Reading a nanobody interface on a DUF4325 domain protein, one edit at a time

The target is a DUF4325 domain-containing protein from Anaerostipes hadrus, possibly one domain of it: MMIQLKSFTKDAASRTKGLQLKTKLEHAIKEERNISVDFDGIDKFASPFFNNSFSALGIQYGFGTIEKIELLNISDNGKLVFDSSIENAKFLTMVKKSPLPL
The binder is a nanobody, and this is its starting sequence: EVQLVESGGGLVQPGGSLRLSCAASGFTDNNGLMSWVRQAPGKGLEWVSYILELTDFTNYADSVKGRFTISRDNSKNTLYLQMNSLRAEDTASYYCARIDMDDLSNVVWGQGTLVTVSS

Structure prediction before any mutation:
Amino acid sequence: MMIQLKSFTKDAASRTKGLQLKTKLEHAIKEERNISVDFDGIDKFASPFFNNSFSALGIQYGFGTIEKIELLNISDNGKLVFDSSIENAKFLTMVKKSPLPL
Amino acid sequence: EVQLVESGGGLVQPGGSLRLSCAASGFTDNNGLMSWVRQAPGKGLEWVSYILELTDFTNYADSVKGRFTISRDNSKNTLYLQMNSLRAEDTASYYCARIDMDDLSNVVWGQGTLVTVSS
């Protein structure tokens, strides 16, 4: 299953568009489909989009499931924002860090 | 601005039960991740359980699975941790934390509540 981002959003930057992608991805995940997301035509990226789509699904379904999703035509900057979102989400669900502020 | 205040900690015998509460003040948009995190004396932080506010999906650390239950009362803006079958190794300061899904780098923490499980 391929999801073209440009079919429903101009950018990959907002919570609202992230939640829309989350719904589409969740449906395909529950059907156990091979999934690709096509970023062609998308040149603006921000963490709320990825936090509310891929990272939210990683928290619920496991990050192994998210790692199987193929990212097509994503720019280097888009990949950095995606990777940062995933890394932060993994950290928050597996916290073994220093104590809270002393 | 969100503030979190934990309560319900105390001294309890092994096998006993406690319910922790985390009262949130200041409003959120119900799109967060709320967590219980604990710190045993002289140890690092250990996550215990979390709940996604939007879907009510919950998860637990293996060490507490089947004994602890996380829940929310949205009408009271309060997070709970029901702790059953308590063990000495559950002795810790328990912290409530909330993260807005729009900014995963910004965590709001409570000040903690102490749970001591001892004969």
């Amino acid at each position: 299953m391929m999801i073209q981002l440009k079919s429903f959003t101009k950018d990959a930057a907002s919570r609202t568009k992230g939640l829309q992608l989350k719904t589409k991805l969740e449906h395909a995940i529950k059907e156990e489909r091979n999934i690709s997301v096509d970023f062609d035509g998308i040149d603006k990226f921000a963490s709320p989009f990825f936090n509310n789509s891929f990272s939210a699904l990683g928290i619920q379904y496991g990050f192994g499931t998210i790692e199987k999703i193929e990212l097509l035509n994503i720019s280097d900057n888009g990949k950095l924002v995606f990777d940062s979102s995933i890394e932060n989400a993994k950290f928050l669900t597996m916290v073994k860090k220093s104590p809270l502020p002393l | 601005e969100v503030q979190l205040v934990e309560s319900g900690g105390g001294l309890v015998q092994p096998g006993g039960s406690l319910r922790l509460s985390c009262a949130a003040s200041g409003f959120t948009d119900n799109n967060g991740l709320m967590s219980w995190v604990r710190q045993a004396p002289g140890k690092g932080l250990e996550w215990v359980s979390y709940i996604l506010e939007l879907t009510d999906f919950t998860n637990y650390a293996d060490s507490v699975k089947g004994r602890f239950t996380i829940s929310r009362d949205n009408s009271k803006n309060t997070l709970y941790l029901q702790m059953n079958s308590l063990r000495a190794e559950d002795t810790a300061s328990y912290y409530c934390a909330r993260i807005d899904m729009d900014d995963l780098s910004n965590v709001v923490w409570g000040q903690g509540t102490l749970v001591t499980v001892s004969s």

Residues are numbered sequentially along each chain as shown. The site on the target is mostly helical surface: R15 and L19 on one helix, N51, N52, A56, I59 and Q60 on another, and N88, A89 and L92 on a third, with the C-terminal tail alongside. In the starting complex, D29 and N31 of the binder's CDR1 meet R15, and N31 also hydrogen-bonds to N52. From CDR2, Y50 and L52 lie against I59, while F57 covers Q60. From CDR3, I99 touches L92, M101 touches A56, D102 reaches R15 and N52, and L104 fills the space among N51, N88, A89 and L92. Structures and binding changes alike are computer predictions, and no measurement has confirmed them. Each mutant is compared with the parent sequence, meaning the best design so far.

What happens if CDR1 takes D29T and N31T while CDR2 takes F57D? In the parent sequence, D29 forms a salt bridge with R15, N31 contacts R15 and hydrogen-bonds to N52, and F57 lies on Q60. Together the edits are predicted to be strongly damaging, so the parent sequence stays. The model finds no reliable placement for the mutant, leaving no new contacts to read. Losing the charge opposite R15 and the aromatic ring at Q60 may both matter, but the trio cannot say which edit does the harm.

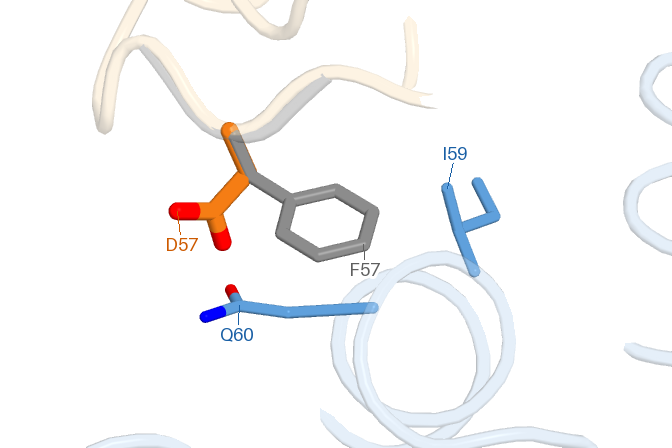
F57D in close-up, laid onto the earlier design's pose, with the old side chain gray, the new one orange and target residues I59 and Q60 blue. Throughout, dashed lines are the polar contacts of just the one model drawn; the discussion ignores those that don't recur across predictions.

Now take CDR1 alone: how does N31R fare, where N31 touches R15 and hydrogen-bonds to N52? Predicted affinity is much lower, and the parent sequence is unchanged. No dependable complex emerges. The likely reason is charge: the edit brings a second positive group close to the target's own R15.

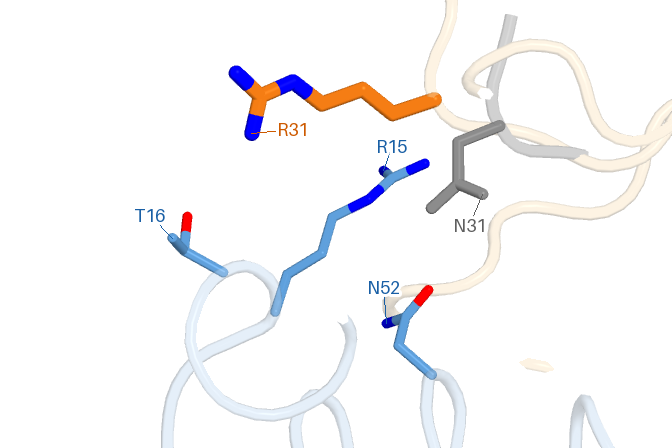
N31R in close-up, with target residues R15, T16 and N52.

Consider D29E in CDR1, F57M in CDR2 and L104P in CDR3. D29 pairs with R15, F57 covers Q60, and L104 sits among N51, N88, A89 and L92. Is this set of edits helpful? The mutant is predicted to bind far more weakly, and the parent sequence holds. Its pose is too uncertain to show contacts. Since D29E keeps the negative charge, the smaller, stiffer proline and the loss of the ring at 57 are reasonable suspects, though nothing here separates the three.

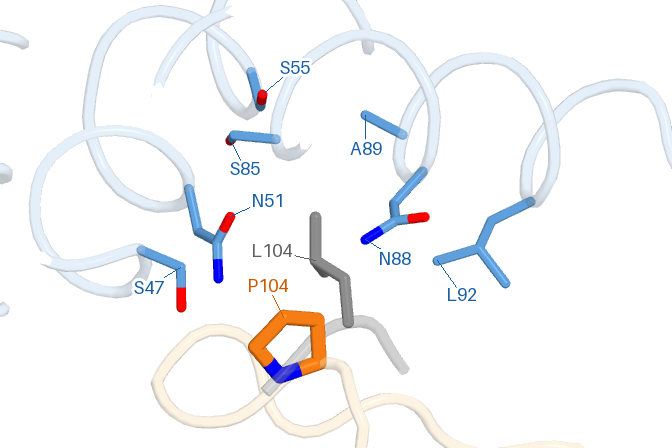
L104P in close-up, laid onto the earlier design's pose, with target residues S47, N51, S55, S85, N88, A89 and L92.

N31Q keeps the same amide group on a longer side chain. Can it stand in for N31, with its contact to R15 and hydrogen bond to N52? This edit is expected to hurt badly, and it is not carried forward. The modelled complex again lacks a trustworthy arrangement. The extra length is the only difference, so the spot probably suits a short amide.

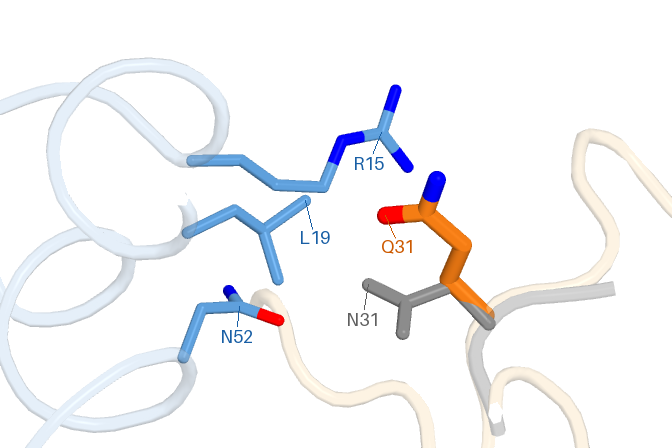
N31Q in close-up, with target residues R15, L19 and N52.

D102 in CDR3 lies against R15 and hydrogen-bonds to N52. What does D102G do? It is predicted to be severely damaging, and the parent sequence remains as it was. No clear binding pose survives. Glycine has no side chain to offer R15 or N52, which probably accounts for the loss.

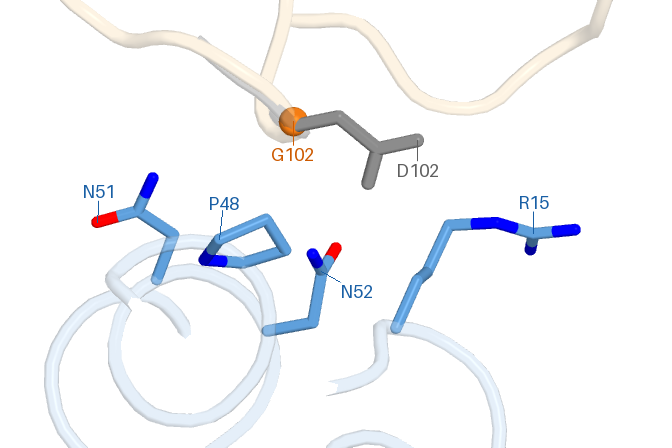
D102G in close-up, with target residues R15, P48, N51 and N52.

F57 in CDR2 rests on the target's Q60. Would F57Q, matching glutamine with glutamine, serve as well? Predicted affinity is much lower, and the edit is dropped. The mutant has no well-defined pose. Here F57 is the only residue changed, so the loss of its aromatic, nonpolar surface is the likely cause.

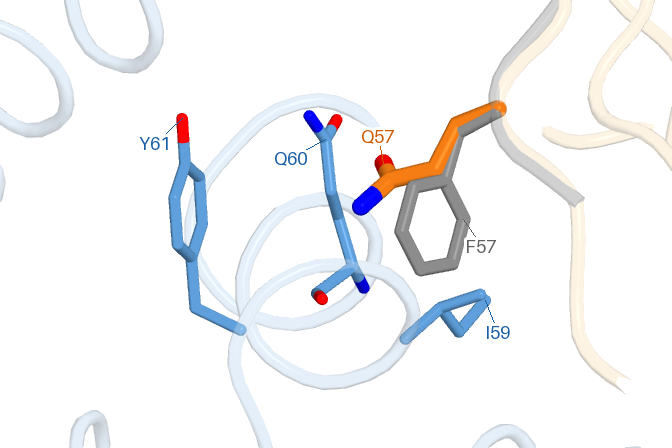
F57Q in close-up, laid onto the earlier design's pose, with target residues I59, Q60 and Y61.

I99 in CDR3 touches L92. How does the interface take I99R? The mutant is predicted to bind much more weakly, so the parent sequence stays. Its contacts cannot be assigned with any confidence. A long, charged side chain is probably a poor partner for the nonpolar L92.

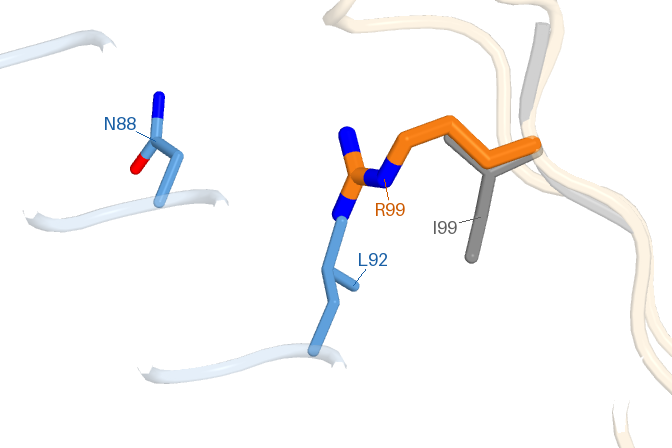
I99R in close-up, laid onto the earlier design's pose, with target residues N88 and L92.

The next mutant joins N31A in CDR1 to Y50K and F57N in CDR2. N31 serves R15 and N52; Y50 touches I59 and T93 and hydrogen-bonds to the backbone of I59; F57 covers Q60. What is the combined effect? It is predicted to be heavily damaging, and none of the edits is kept. No convincing complex forms in the model. Two aromatic rings and a polar amide disappear at once, which probably strips the site of much of its contact, but the shares cannot be divided.

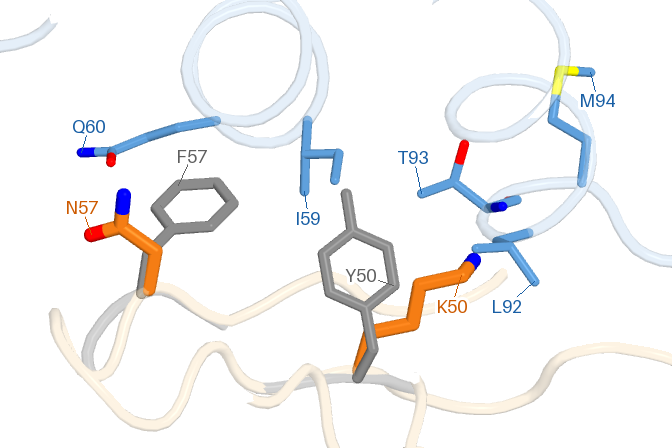
Y50K and F57N in close-up, laid onto the earlier design's pose, with target residues I59, Q60, L92, T93 and M94.

Three CDR3 edits come together: I99T, D102L and L104F. I99 touches L92, D102 meets R15 and N52, and L104 sits among N51, N88, A89 and L92. Does the loop still work? The set is predicted to be tolerated, with affinity about level, and the parent sequence is retained. T99 still touches L92, L102 lies on R15 and P48, and F104 keeps the old contacts while adding S55. The backbone of M101 also gains a hydrogen bond to N52. New nonpolar contact may offset the polar contact lost at 102.

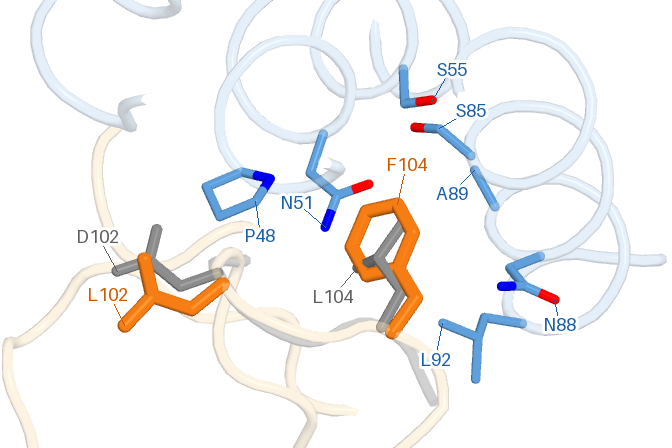
L104F and D102L in close-up, with target residues P48, N51, S55, S85, N88, A89 and L92.

M101 in CDR3 contacts A56 with its side chain, while its backbone hydrogen-bonds to N51. What follows from M101K? Predicted affinity falls a long way, and the edit is not adopted. The placement becomes too vague to interpret. Any residue has a backbone, so the new charge beside the small, nonpolar A56 is the more likely problem.

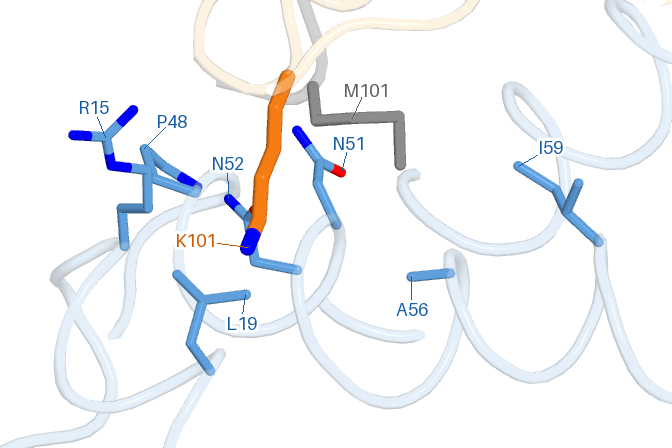
M101K in close-up, laid onto the earlier design's pose, with target residues R15, L19, P48, N51, N52, A56 and I59.

Back at D102, which meets R15 and N52, is the small side chain of D102A enough? The edit is expected to hurt severely, and the parent sequence stands. Once more the model offers no firm pose. Alanine has neither the charge to suit R15 nor a polar group for N52, and it lacks the bulk that L102 brings.

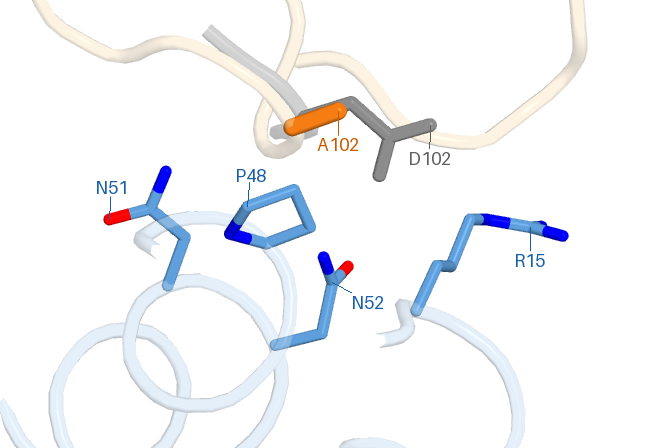
D102A in close-up, with target residues R15, P48, N51 and N52.

What if Y50G and L54G in CDR2 are paired with L104N in CDR3? Y50 touches I59 and T93 and hydrogen-bonds to the backbone of I59, L54 only grazes L19, and L104 lies among N51, N88, A89 and L92. The mutant is predicted to bind more weakly, and the parent sequence is kept. No secure contacts can be listed. Loss of nonpolar surface is a fair explanation for the group, not for any one member.

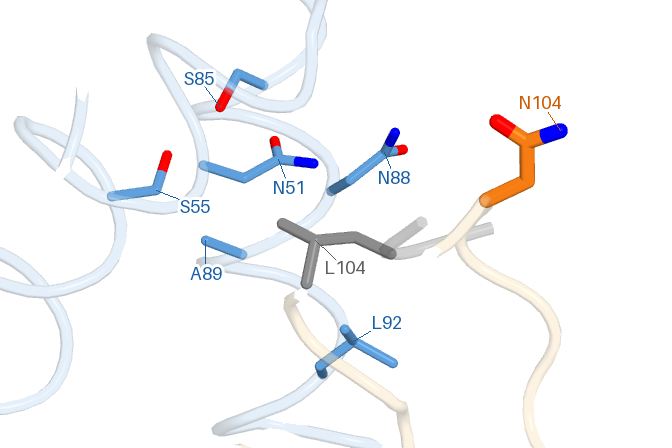
L104N in close-up, laid onto the earlier design's pose, with target residues N51, S55, S85, N88, A89 and L92.

G32 in CDR1 has no steady contact with the target. Does G32A, which adds a single methyl group, matter? It is predicted to be advantageous, and A32 joins the parent sequence. The new alanine has no steady target contact either, so the contacts do not explain the gain.

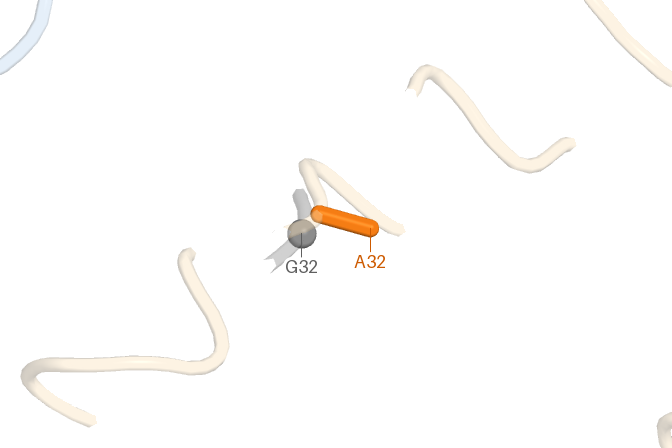
G32A in close-up, where no target residue is close enough to be drawn.

F57 still covers Q60. What does F57Y change, given that it keeps the ring and adds a hydroxyl? Predicted affinity is about the same, so F57 stays. Y57 also lies on Q60, which suggests that the shared aromatic ring is what counts here.

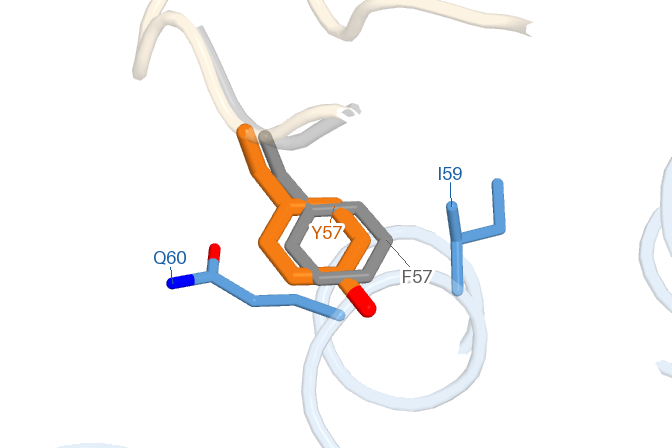
F57Y in close-up, with target residues I59 and Q60.

Now Y50R in CDR2 comes with D102N and S105T in CDR3. In the parent sequence Y50 touches I59 and T93, D102 contacts P48, forms a salt bridge with R15 and hydrogen-bonds to N52, and S105 just reaches N88. How does the trio do? It is predicted to be strongly damaging, and nothing is carried forward. The mutant's pose is left unresolved. D102N removes the charge that pairs with R15 and Y50R removes a ring, so either could contribute.

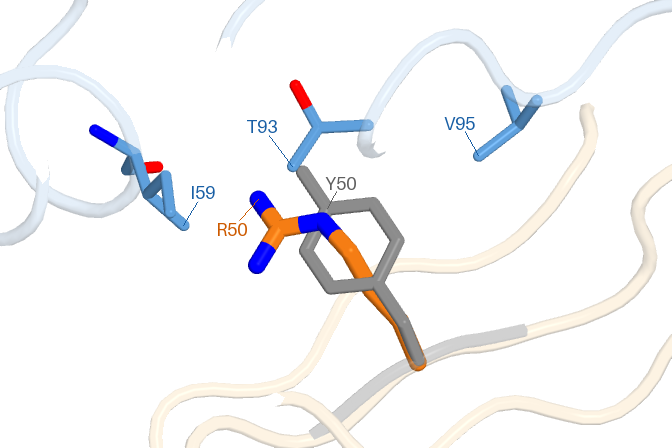
Y50R in close-up, laid onto the earlier design's pose, with target residues I59, T93 and V95.

L104F appeared earlier in company. What does it do alone, replacing a leucine that touches N51, N88, A89 and L92? The mutant is predicted to bind more tightly, and F104 enters the parent sequence beside A32. F104 keeps all four contacts and adds S55, probably because the aromatic side chain is larger.

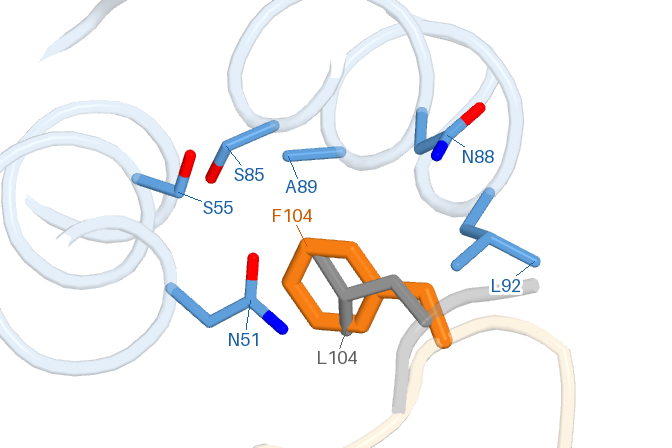
L104F in close-up, with target residues N51, S55, S85, N88, A89 and L92.

Can N31Y, large and aromatic, replace N31 with its contact to R15 and hydrogen bond to N52? Predicted affinity is lower, and N31 remains. Y31 still lies on R15, but the hydrogen bond to N52 is gone, and W47 of the binder loses its contact with M94. Bulk at 31 does not seem to make up for the missing polar contact.

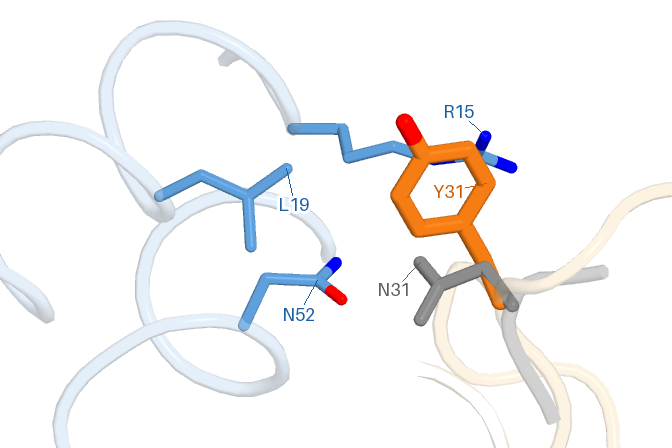
N31Y in close-up, with target residues R15, L19 and N52.

The next mutant combines L52F in CDR2 with M101I and F104L in CDR3. L52 only skims A56 and Q60, M101 touches A56 and its backbone hydrogen-bonds to N51, and F104 spans N51, S55, N88, A89 and L92. Is the exchange worthwhile? It is predicted to be advantageous, and F52, I101 and L104 all enter the parent sequence. F52 now rests on A56, I59 and Q60. I101 keeps the backbone bond and touches N51 and N52, while L104 gives up S55. The whole pose shifts: L33 reaches L100, and S35 contacts P99 and hydrogen-bonds to its backbone, while W47 loses M94, Y50 loses T93 and W109 loses L100. The broader ring at 52 may help, but the three edits are not separated.

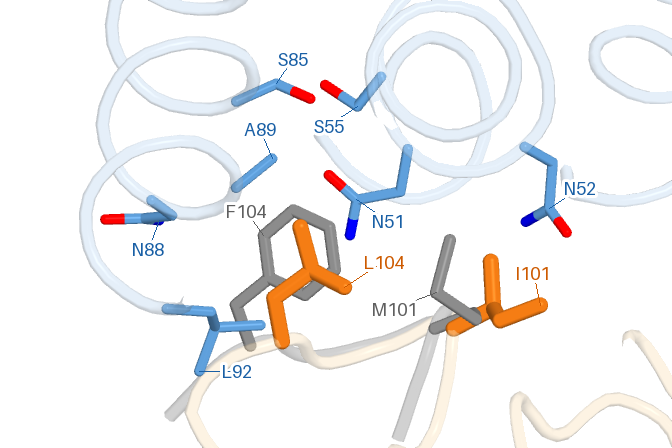
F104L and M101I in close-up, with target residues N51, N52, S55, S85, N88, A89 and L92.

So what happens when F52L alone is made, with F52 resting on A56, I59 and Q60? Predicted affinity is much lower, and F52 stays. L52 touches only I59, and the pose moves again: Y50 regains T93, but L33 loses I59 and L100, and S35 loses its hydrogen bond to the backbone of P99. The smaller, non-aromatic side chain probably covers too little of the helix.

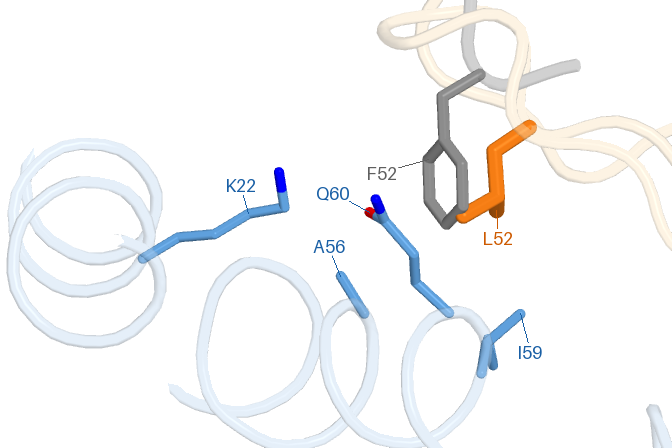
F52L in close-up, with target residues K22, A56, I59 and Q60.

The best design overall therefore carries G32A, L52F and M101I, with leucine back at 104, and its predicted affinity is far higher than that of the starting design: EVQLVESGGGLVQPGGSLRLSCAASGFTDNNALMSWVRQAPGKGLEWVSYIFELTDFTNYADSVKGRFTISRDNSKNTLYLQMNSLRAEDTASYYCARIDIDDLSNVVWGQGTLVTVSS

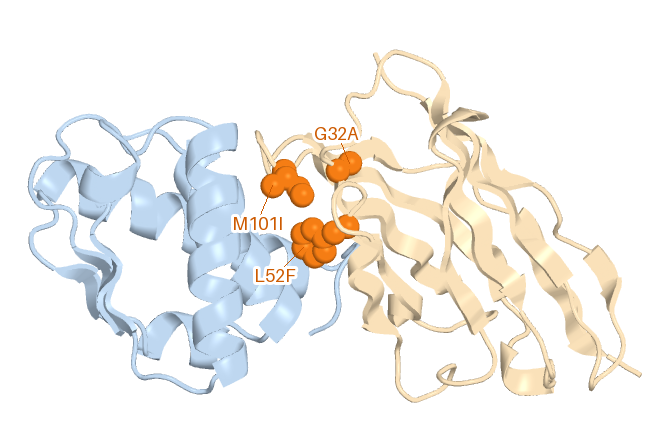
The whole final complex, with the target pale blue, the binder pale orange, and the side chains that differ from the start shown as orange spheres.

What, then, does this target want from a binder? The predictions favor a polar rim around a nonpolar center. Near R15 and N52, they favor asparagine at 31: arginine, glutamine and tyrosine each do worse there alone. They favor aspartate at 102, where glycine and alanine fail alone; leucine is tolerated only alongside other edits. D29 pairs with R15 in the final model, but it is never tested alone.

Over A56, I59 and Q60, the predictions favor aromatic side chains. Phenylalanine at 52 clearly outdoes leucine in the final setting, and position 57 accepts phenylalanine or tyrosine but not glutamine. Y50 also touches I59, though every edit to it comes with others, so its own weight is unknown.

Against N51, N88, A89 and L92, they favor a nonpolar side chain at 104. Both leucine and phenylalanine work, and which is better may depend on the neighboring residues. Arginine at 99 and lysine at 101 are best avoided, while isoleucine suits both positions in the final design. The tail residues P99 and L100 offer further contact to L33, S35 and W47. Finally, alanine at 32 is favored for reasons the contacts do not show, a reminder that a residue can matter without touching the target.